Mutations in a minibinder against nucleoid-associated protein J3U87_11015

Our target was the nucleoid-associated protein J3U87_11015 from Acanthopleuribacteraceae.

Target sequence: MFDMNQIQQLMGQAQQAQQQMKERLAKMAIQGSAGGSAVQVVVNGNKEVTKITINPTAMEDPEYLADMILAALNSAYAEVDNQVKDSLSGMLGGIDMSQIANLFRQ

Starting binder: SKELTKAFQEYMSFKLGISPEKVKEIKEKNGLSDAKAILIAIIDKAEKDGKDPYAGEYGLYSQAAIILIKQ

A model of the two together, with the target as the first chain:
């Protein structure tokens, strides 16, 4: 039977580290764009959209605008994943991000 | 410490159902330390459960594994 006092101490340290990580991720600003300058978005590391900027020229066609917003958001979300994984790669001391990706891309 | 890492692996088996065989497979296939293999197993379990491995309960366990990696 494992020592629950050591586990509880480890979990307390992990809780503090998780809160600090959440705060760090909230301060990240990751941009996505589509249609050149038609749509730009900003997403933080917690995957929250914090800003959407729409060029007036994109407002002439609602279907085009919707497609560009979707594409910009998808672009930003993909980059968020990369930046979070890159931050964790440094902390993991040599685990290749491709090893992590291979475990999840099956 | 190795004792704490072993205790944490047992705790992950209890809490998340992560088998020792799964951790051993990840460790040997990728040439990793025990703590790194446990972290990958936690992340894999979270993804299969449709959860963010860095937030909530899974995020807590991931951070614990990272602490052990740094020791």
């Amino acid at each position: 039977m494992f020592d629950m006092n050591q586990i509880q101490q480890l979990m307390g340290q992990a809780q503090q580290a998780q809160q600090q990580m959440k705060e760090r991720l909230a301060k990240m600003a990751i941009q996505g764009s589509a249609g050149g300058s038609a749509v730009q978005v900003v997403v933080n590391g917690n995957k929250e959209v914090t800003k959407i900027t729409i060029n007036p020229t994109a407002m002439e066609d609602p279907e085009y605008l919707a497609d560009m917003i979707l594409a910009a958001l998808n672009s930003a979300y993909a980059e968020v994943d990369n930046q979070v994984k890159d931050s964790l790669s440094g902390m993991l001391g040599g685990i290749d991000m491709s090893q992590i990706a291979n475990l999840f891309r099956q | 410490s190795k004792e704490l890492t072993k205790a944490f692996q047992e705790y992950m088996s209890f809490k998340l159902g992560i088998s020792p065989e799964k951790v051993k497979e990840i460790k040997e296939k990728n040439g990793l330390s025990d703590a790194k293999a446990i972290l990958i197993a936690i992340i894999d379990k979270a993804e299969k459960d449709g959860k963010d491995p860095y937030a909530g309960e899974y995020g807590l366990y991931s951070q614990a594994a990272i602490i052990l990696i740094k020791q």

All structures and binding effects here were computed, and only experiments could confirm them.

The first mutant was p.Ala7Ser + p.Lys29Arg + p.Asn30Leu, and its predicted grip on the target tightened. In the binder's second helix, Lys29 and Asn30 had lacked steady partners; now Arg29 met target Leu103, and Leu30 met target Ile95 and Leu103. Ser7, in the first helix, settled against target Phe2, which alanine had only grazed. Covering these hydrophobic residues probably helped, and all three mutations entered the running best.

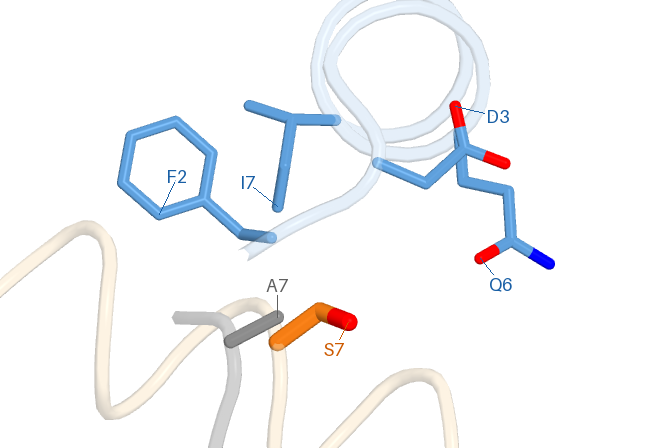
Here is p.Ala7Ser, with the old side chain gray, the new one orange, and target Phe2, Asp3, Gln6 and Ile7 blue. These views use one predicted model apiece and draw its polar contacts as dashes; the description keeps to bonds found in a majority of the models.

With p.Lys22Thr + p.Tyr54Ser + p.Leu60Asn included, the binder was predicted to underperform the running best. Its position 22 lost target Phe104, loop position 54 lost target Val84, and position 60, in the fourth helix, lost target Met11, Ala14 and Gln15. New backbone hydrogen bonds to target Gln18 apparently could not repay that packing, and the mutant was dropped.

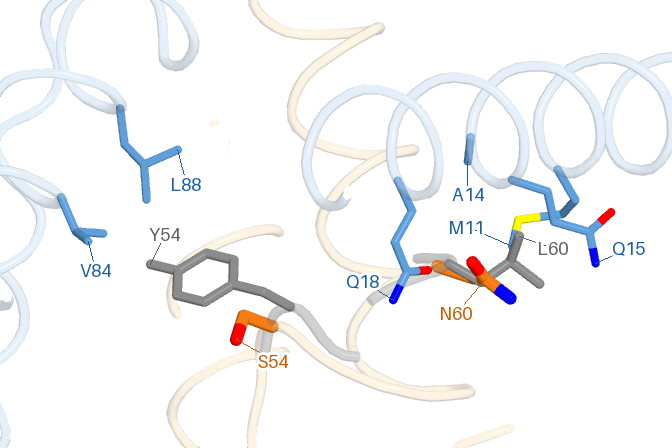
Mutations p.Leu60Asn + p.Tyr54Ser, with target Met11, Ala14, Gln15, Gln18 and Val84.

Next, p.Ser7Gln + p.Leu30Ile made the binder hold the target about equally well in the model, and neither was kept. Ile30 preserved leucine's contacts with target Ile95 and Leu103, suggesting that either hydrophobic shape fitted. Binder Gln7 merely brushed the target's amino-terminal end.

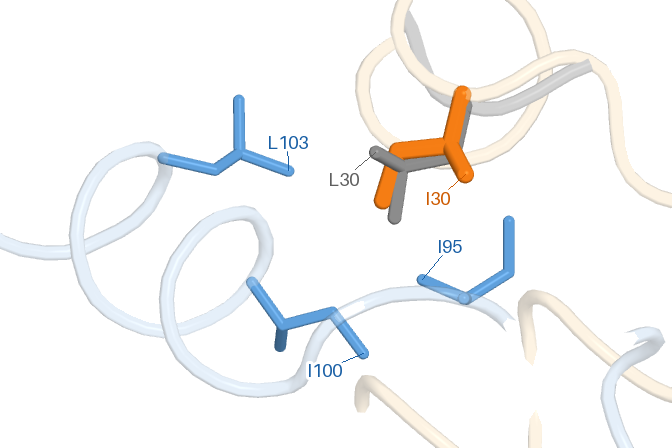
Mutation p.Leu30Ile beside target Ile95, Ile100 and Leu103.

Within the binding region, p.Ile26Ser + p.Ala64Leu strongly disfavored predicted binding and was discarded. Binder Ser26 scarcely reached target Phe104, where isoleucine had rested. Leu64 added target Met11 and Ala14 to alanine's contact with Leu10, but binder Phe8 lost Leu10 and Met11, so the extra bulk may have displaced a neighbor.

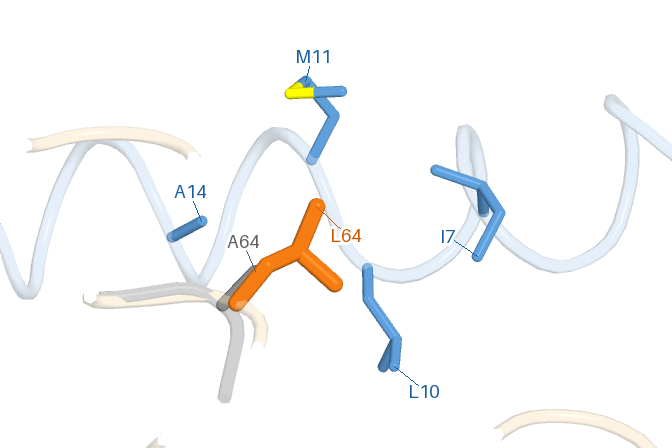
Mutation p.Ala64Leu beside target Ile7, Leu10, Met11 and Ala14.

For p.Tyr61Ala + p.Ala64Gln, the computed grip loosened greatly, and the running best stood. Binder Tyr61 and Ala64 had lain against target Met11 and Leu10, respectively. The mutant could not be placed reliably, so a mismatch between polar glutamine and that hydrophobic patch remained a guess.

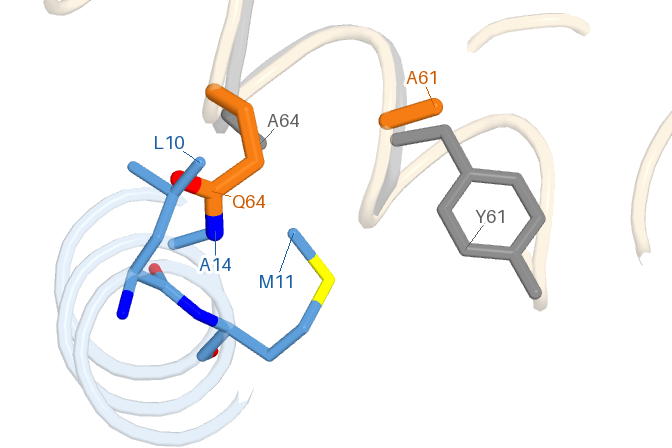
Mutations p.Ala64Gln + p.Tyr61Ala overlaid on the earlier pose, with target Leu10, Met11 and Ala14.

As long as it carried p.Pro53Leu + p.Leu60Pro, the binder was expected to outbind the running best, so both were kept. Leu53 gave the binder's loop a hydrophobic contact with target Leu88 that proline had lacked. Pro60 retained target Gln15 and traded Met11 and Ala14 for Gln18, while binder Tyr11 picked up Met11. Proline's rigidity may have suited this early part of the helix.

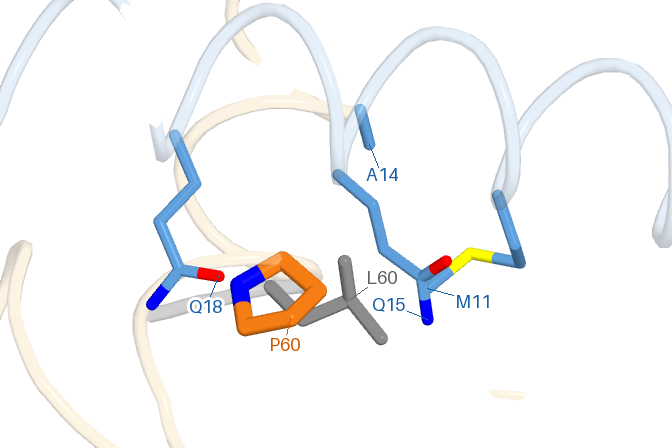
Mutation p.Leu60Pro beside target Met11, Ala14, Gln15 and Gln18.

Then p.Arg29Lys + p.Pro60Gly + p.Leu68Ala made the modelled binding worse and was set aside. Binder Lys29 still reached target Leu103, and the backbone of Gly60 hydrogen-bonded to target Gln18. However, proline's packing was gone, and binder Ala68 fell short of target Leu10. Lost packing and glycine's flexibility were plausible causes.

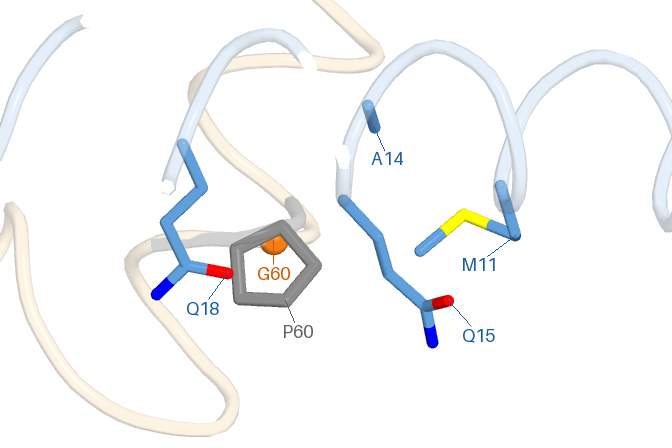
Mutation p.Pro60Gly with target Met11, Ala14, Gln15 and Gln18.

At the interface, p.Tyr54Ile + p.Leu68Ile had a roughly neutral influence on predicted binding and was not adopted. Binder Ile54 kept the backbone hydrogen bond to target Gln18 and the contact with Met21, adding Leu25, while binder Ile68 still met target Leu10. Hydrophobic character seemed to matter more here than exact shape.

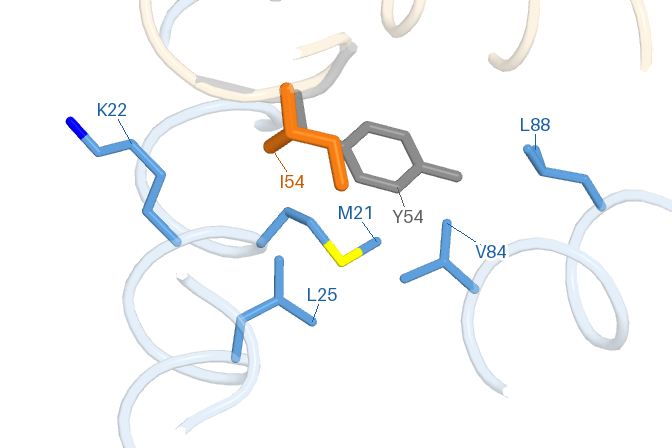
Mutation p.Tyr54Ile among target Met21, Lys22, Leu25, Val84 and Leu88.

The predicted grip of the p.Arg29Tyr + p.Lys36His mutant loosened sharply, and it went no further. Binder Arg29 had leaned on target Leu103, and Lys36, in the third helix, on target Leu92. Rings may have been poor substitutes for those long, flexible chains, but no trustworthy structure emerged to show it.

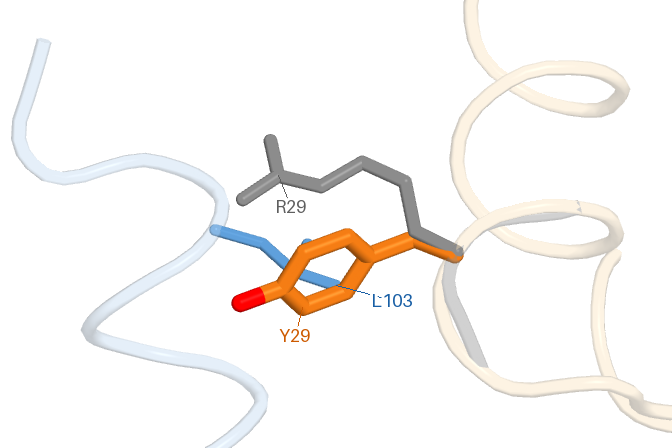
Mutation p.Arg29Tyr overlaid on the earlier pose, beside target Leu103.

With p.Lys15Glu + p.Ala55Ser + p.Gly56Asp in place, the binder was predicted to outbind the running best, and replaced it. In its loop, Asp56 formed a salt bridge with target Lys22, and Ser55 took over glycine's backbone hydrogen bond to target Gln18. Binder Asp52 also paired with target Lys47, despite approaching the target's negative Asp81. Matching charges likely helped, although a contribution from binder Glu15, which had no steady target partner, could not be excluded.

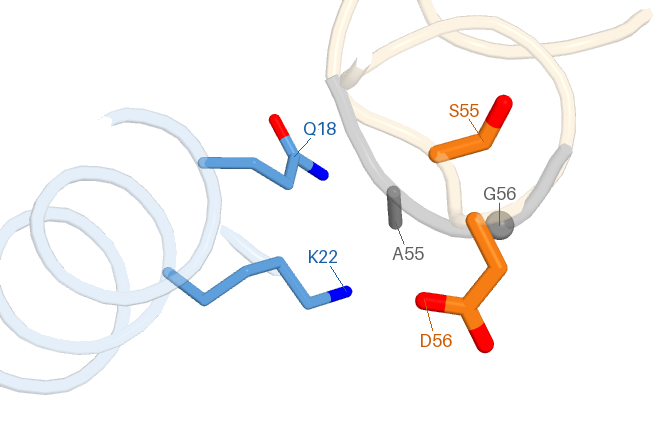
Mutations p.Gly56Asp + p.Ala55Ser, with target Gln18 and Lys22.

The combination p.Lys36Trp + p.Ile40Leu + p.Pro60Tyr made computed binding far worse and was rejected. Binder Trp36 kept target Leu92 and added Ile95 and Met97, but binder Leu40 lost Leu92, and Tyr60 exchanged target Gln18 for Met11. Binder Arg29 and Leu32 also lost their packing on target Leu103 and Ile95, suggesting that the large rings disturbed the surrounding fit.

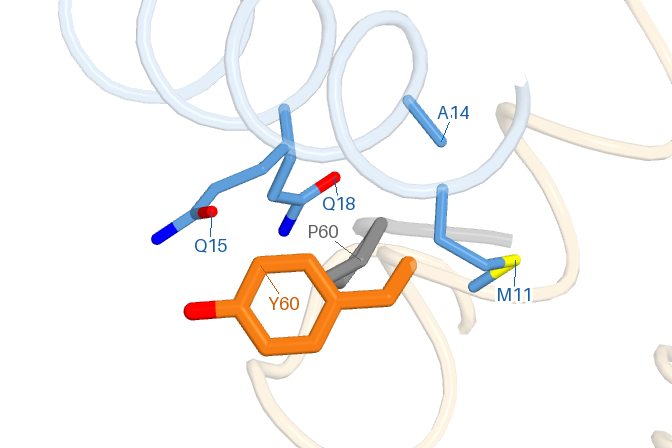
Mutation p.Pro60Tyr beside target Met11, Ala14, Gln15 and Gln18.

Within the binder's fourth helix, p.Ala64Tyr + p.Ile67Asn heavily disfavored modelled binding and was dropped. Asn67 gave up isoleucine's contacts with target Leu10, Gln13 and Ala14. Tyr64 still touched Leu10, but binder Phe8 and Leu68 no longer did. The hydrophobic cluster around that target leucine appeared to have come apart.

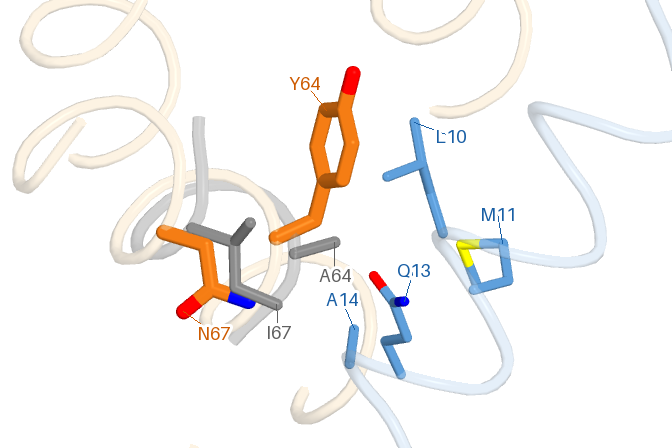
Mutations p.Ala64Tyr + p.Ile67Asn, with target Leu10, Met11, Gln13 and Ala14.

Carrying p.Ser7Tyr + p.Arg29Gly + p.Leu53Phe, the binder was expected to trail the running best, which stayed. Tyr7 added target Asp3 to its partners, and Phe53 added target Val84. Gly29, though, lost both arginine's packing on target Leu103 and its hydrogen bond to that residue's backbone, which perhaps outweighed the gains.

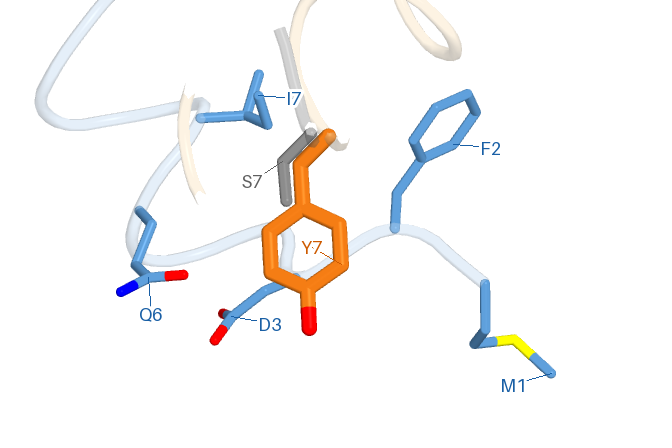
Mutation p.Ser7Tyr beside target Met1, Phe2, Asp3, Gln6 and Ile7.

Introducing p.Asp52Gln + p.Ile66Trp made the binder a weaker predicted partner, and neither was retained. Neutral Gln52 avoided the like charge of target Asp81 and still touched target Lys47, but forfeited the salt bridge. Binder Trp66 met target Met91, just as isoleucine had. Either the lost charge pair or the added bulk could have been responsible.

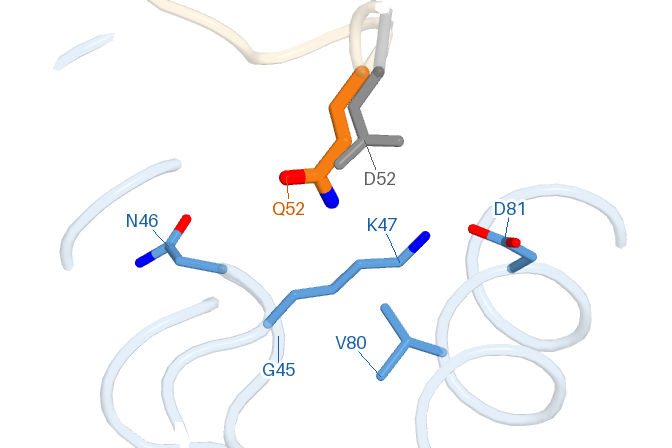
Mutation p.Asp52Gln near target Asn46, Lys47, Val80 and Asp81.

Across the binding surface, p.Phe8Trp + p.Tyr54Gln + p.Gln63His strongly disfavored predicted binding and was discarded. Binder Phe8 had covered target Leu10 and Met11; Tyr54 had nestled among target Met21, Leu25 and Val84; and Gln63 had lain along target Ala14, Ala17 and Gln18. Without a dependable model of the new complex, the cause stayed unresolved.

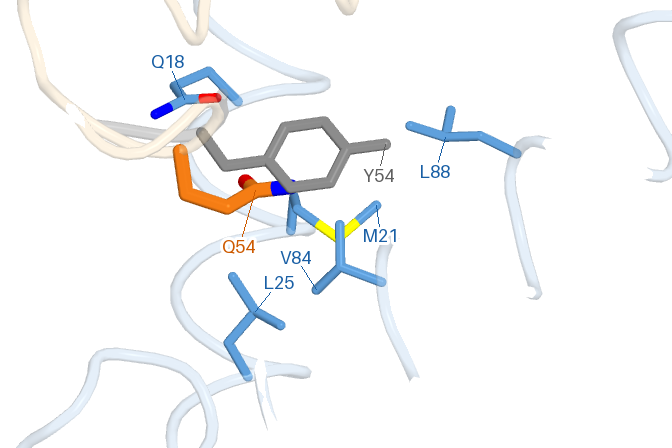
Mutation p.Tyr54Gln overlaid on the earlier pose, with target Gln18, Met21, Leu25, Val84 and Leu88.

The computed grip of p.Tyr11Gly + p.Tyr61Val neither tightened nor loosened appreciably, so the tyrosines stayed. Both binder positions let go of target Met11, and position 11 also released target Ile7. Binder Leu4 and Ala64 picked up Ile7 and Met11, respectively, which may have compensated.

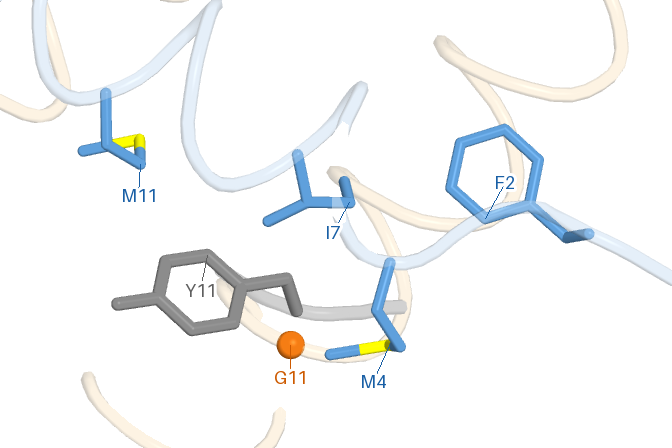
Mutation p.Tyr11Gly with target Phe2, Met4, Ile7 and Met11.

With p.Leu39Ala + p.Gly59Leu + p.Ile67Val included, the binder was predicted to fall far behind the running best, and none was kept. Binder Val67 retained target Leu10 and Gln13 but lost Ala14. Leu59 pressed on target Gln18, which glycine had only skimmed, and binder Tyr54 lost its backbone hydrogen bond there, possibly through crowding. Position 39 hardly met the target in either form, so contacts said little about its role.

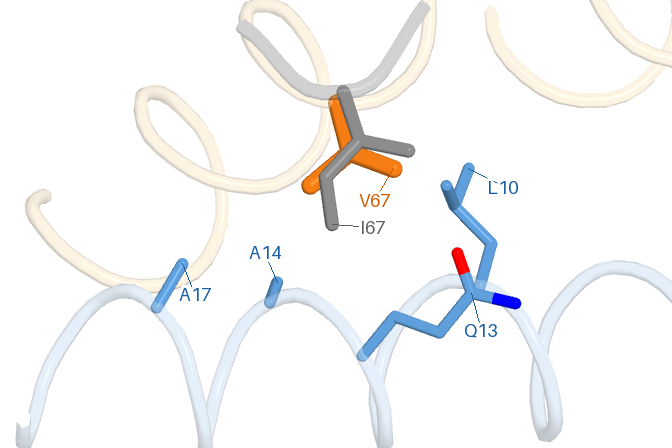
Mutation p.Ile67Val beside target Leu10, Gln13, Ala14 and Ala17.

The overall best therefore carried p.Ala7Ser + p.Lys15Glu + p.Lys29Arg + p.Asn30Leu + p.Pro53Leu + p.Ala55Ser + p.Gly56Asp + p.Leu60Pro. Its interface was modelled with confidence, and its predicted binding was far better than the starting binder's.

Final binder: SKELTKSFQEYMSFELGISPEKVKEIKERLGLSDAKAILIAIIDKAEKDGKDLYSDEYGPYSQAAIILIKQ

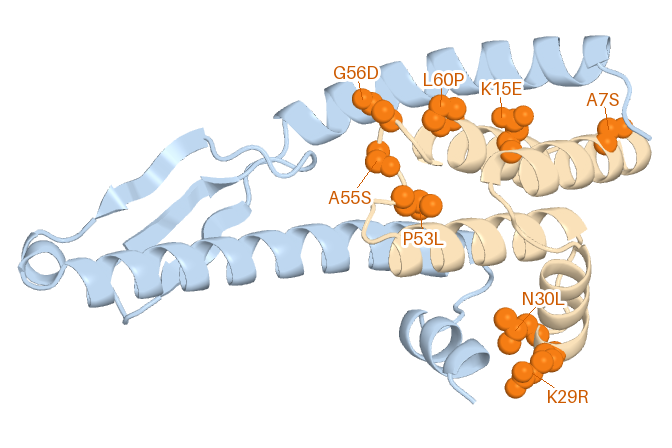
The whole final complex, with the target pale blue, the binder pale orange, and side chains that differ from the start as orange spheres.

So what did this target want? Because mutations always came in groups, each preference was an inference. The predictions favored close hydrophobic packing around target Leu10, Met11 and Ala14, supplied by binder Phe8, a small Ala64, Ile67, and leucine or isoleucine at 68. Toward target Leu92 through Phe104, they favored binder Ile26, Arg29, leucine or isoleucine at 30, Lys36 and Ile40.

In the binder's loop, they favored Leu53 against target Leu88, tyrosine or isoleucine at 54, backbone hydrogen bonds to target Gln18, and aspartates at 52 and 56 facing target Lys47 and Lys22, with Pro60 just beyond. They argued against enlarging binder Ala64, shortening Ile67, placing rings at 36, or putting serine or glutamine at 54, and against bulk that gained contacts at its neighbors' expense.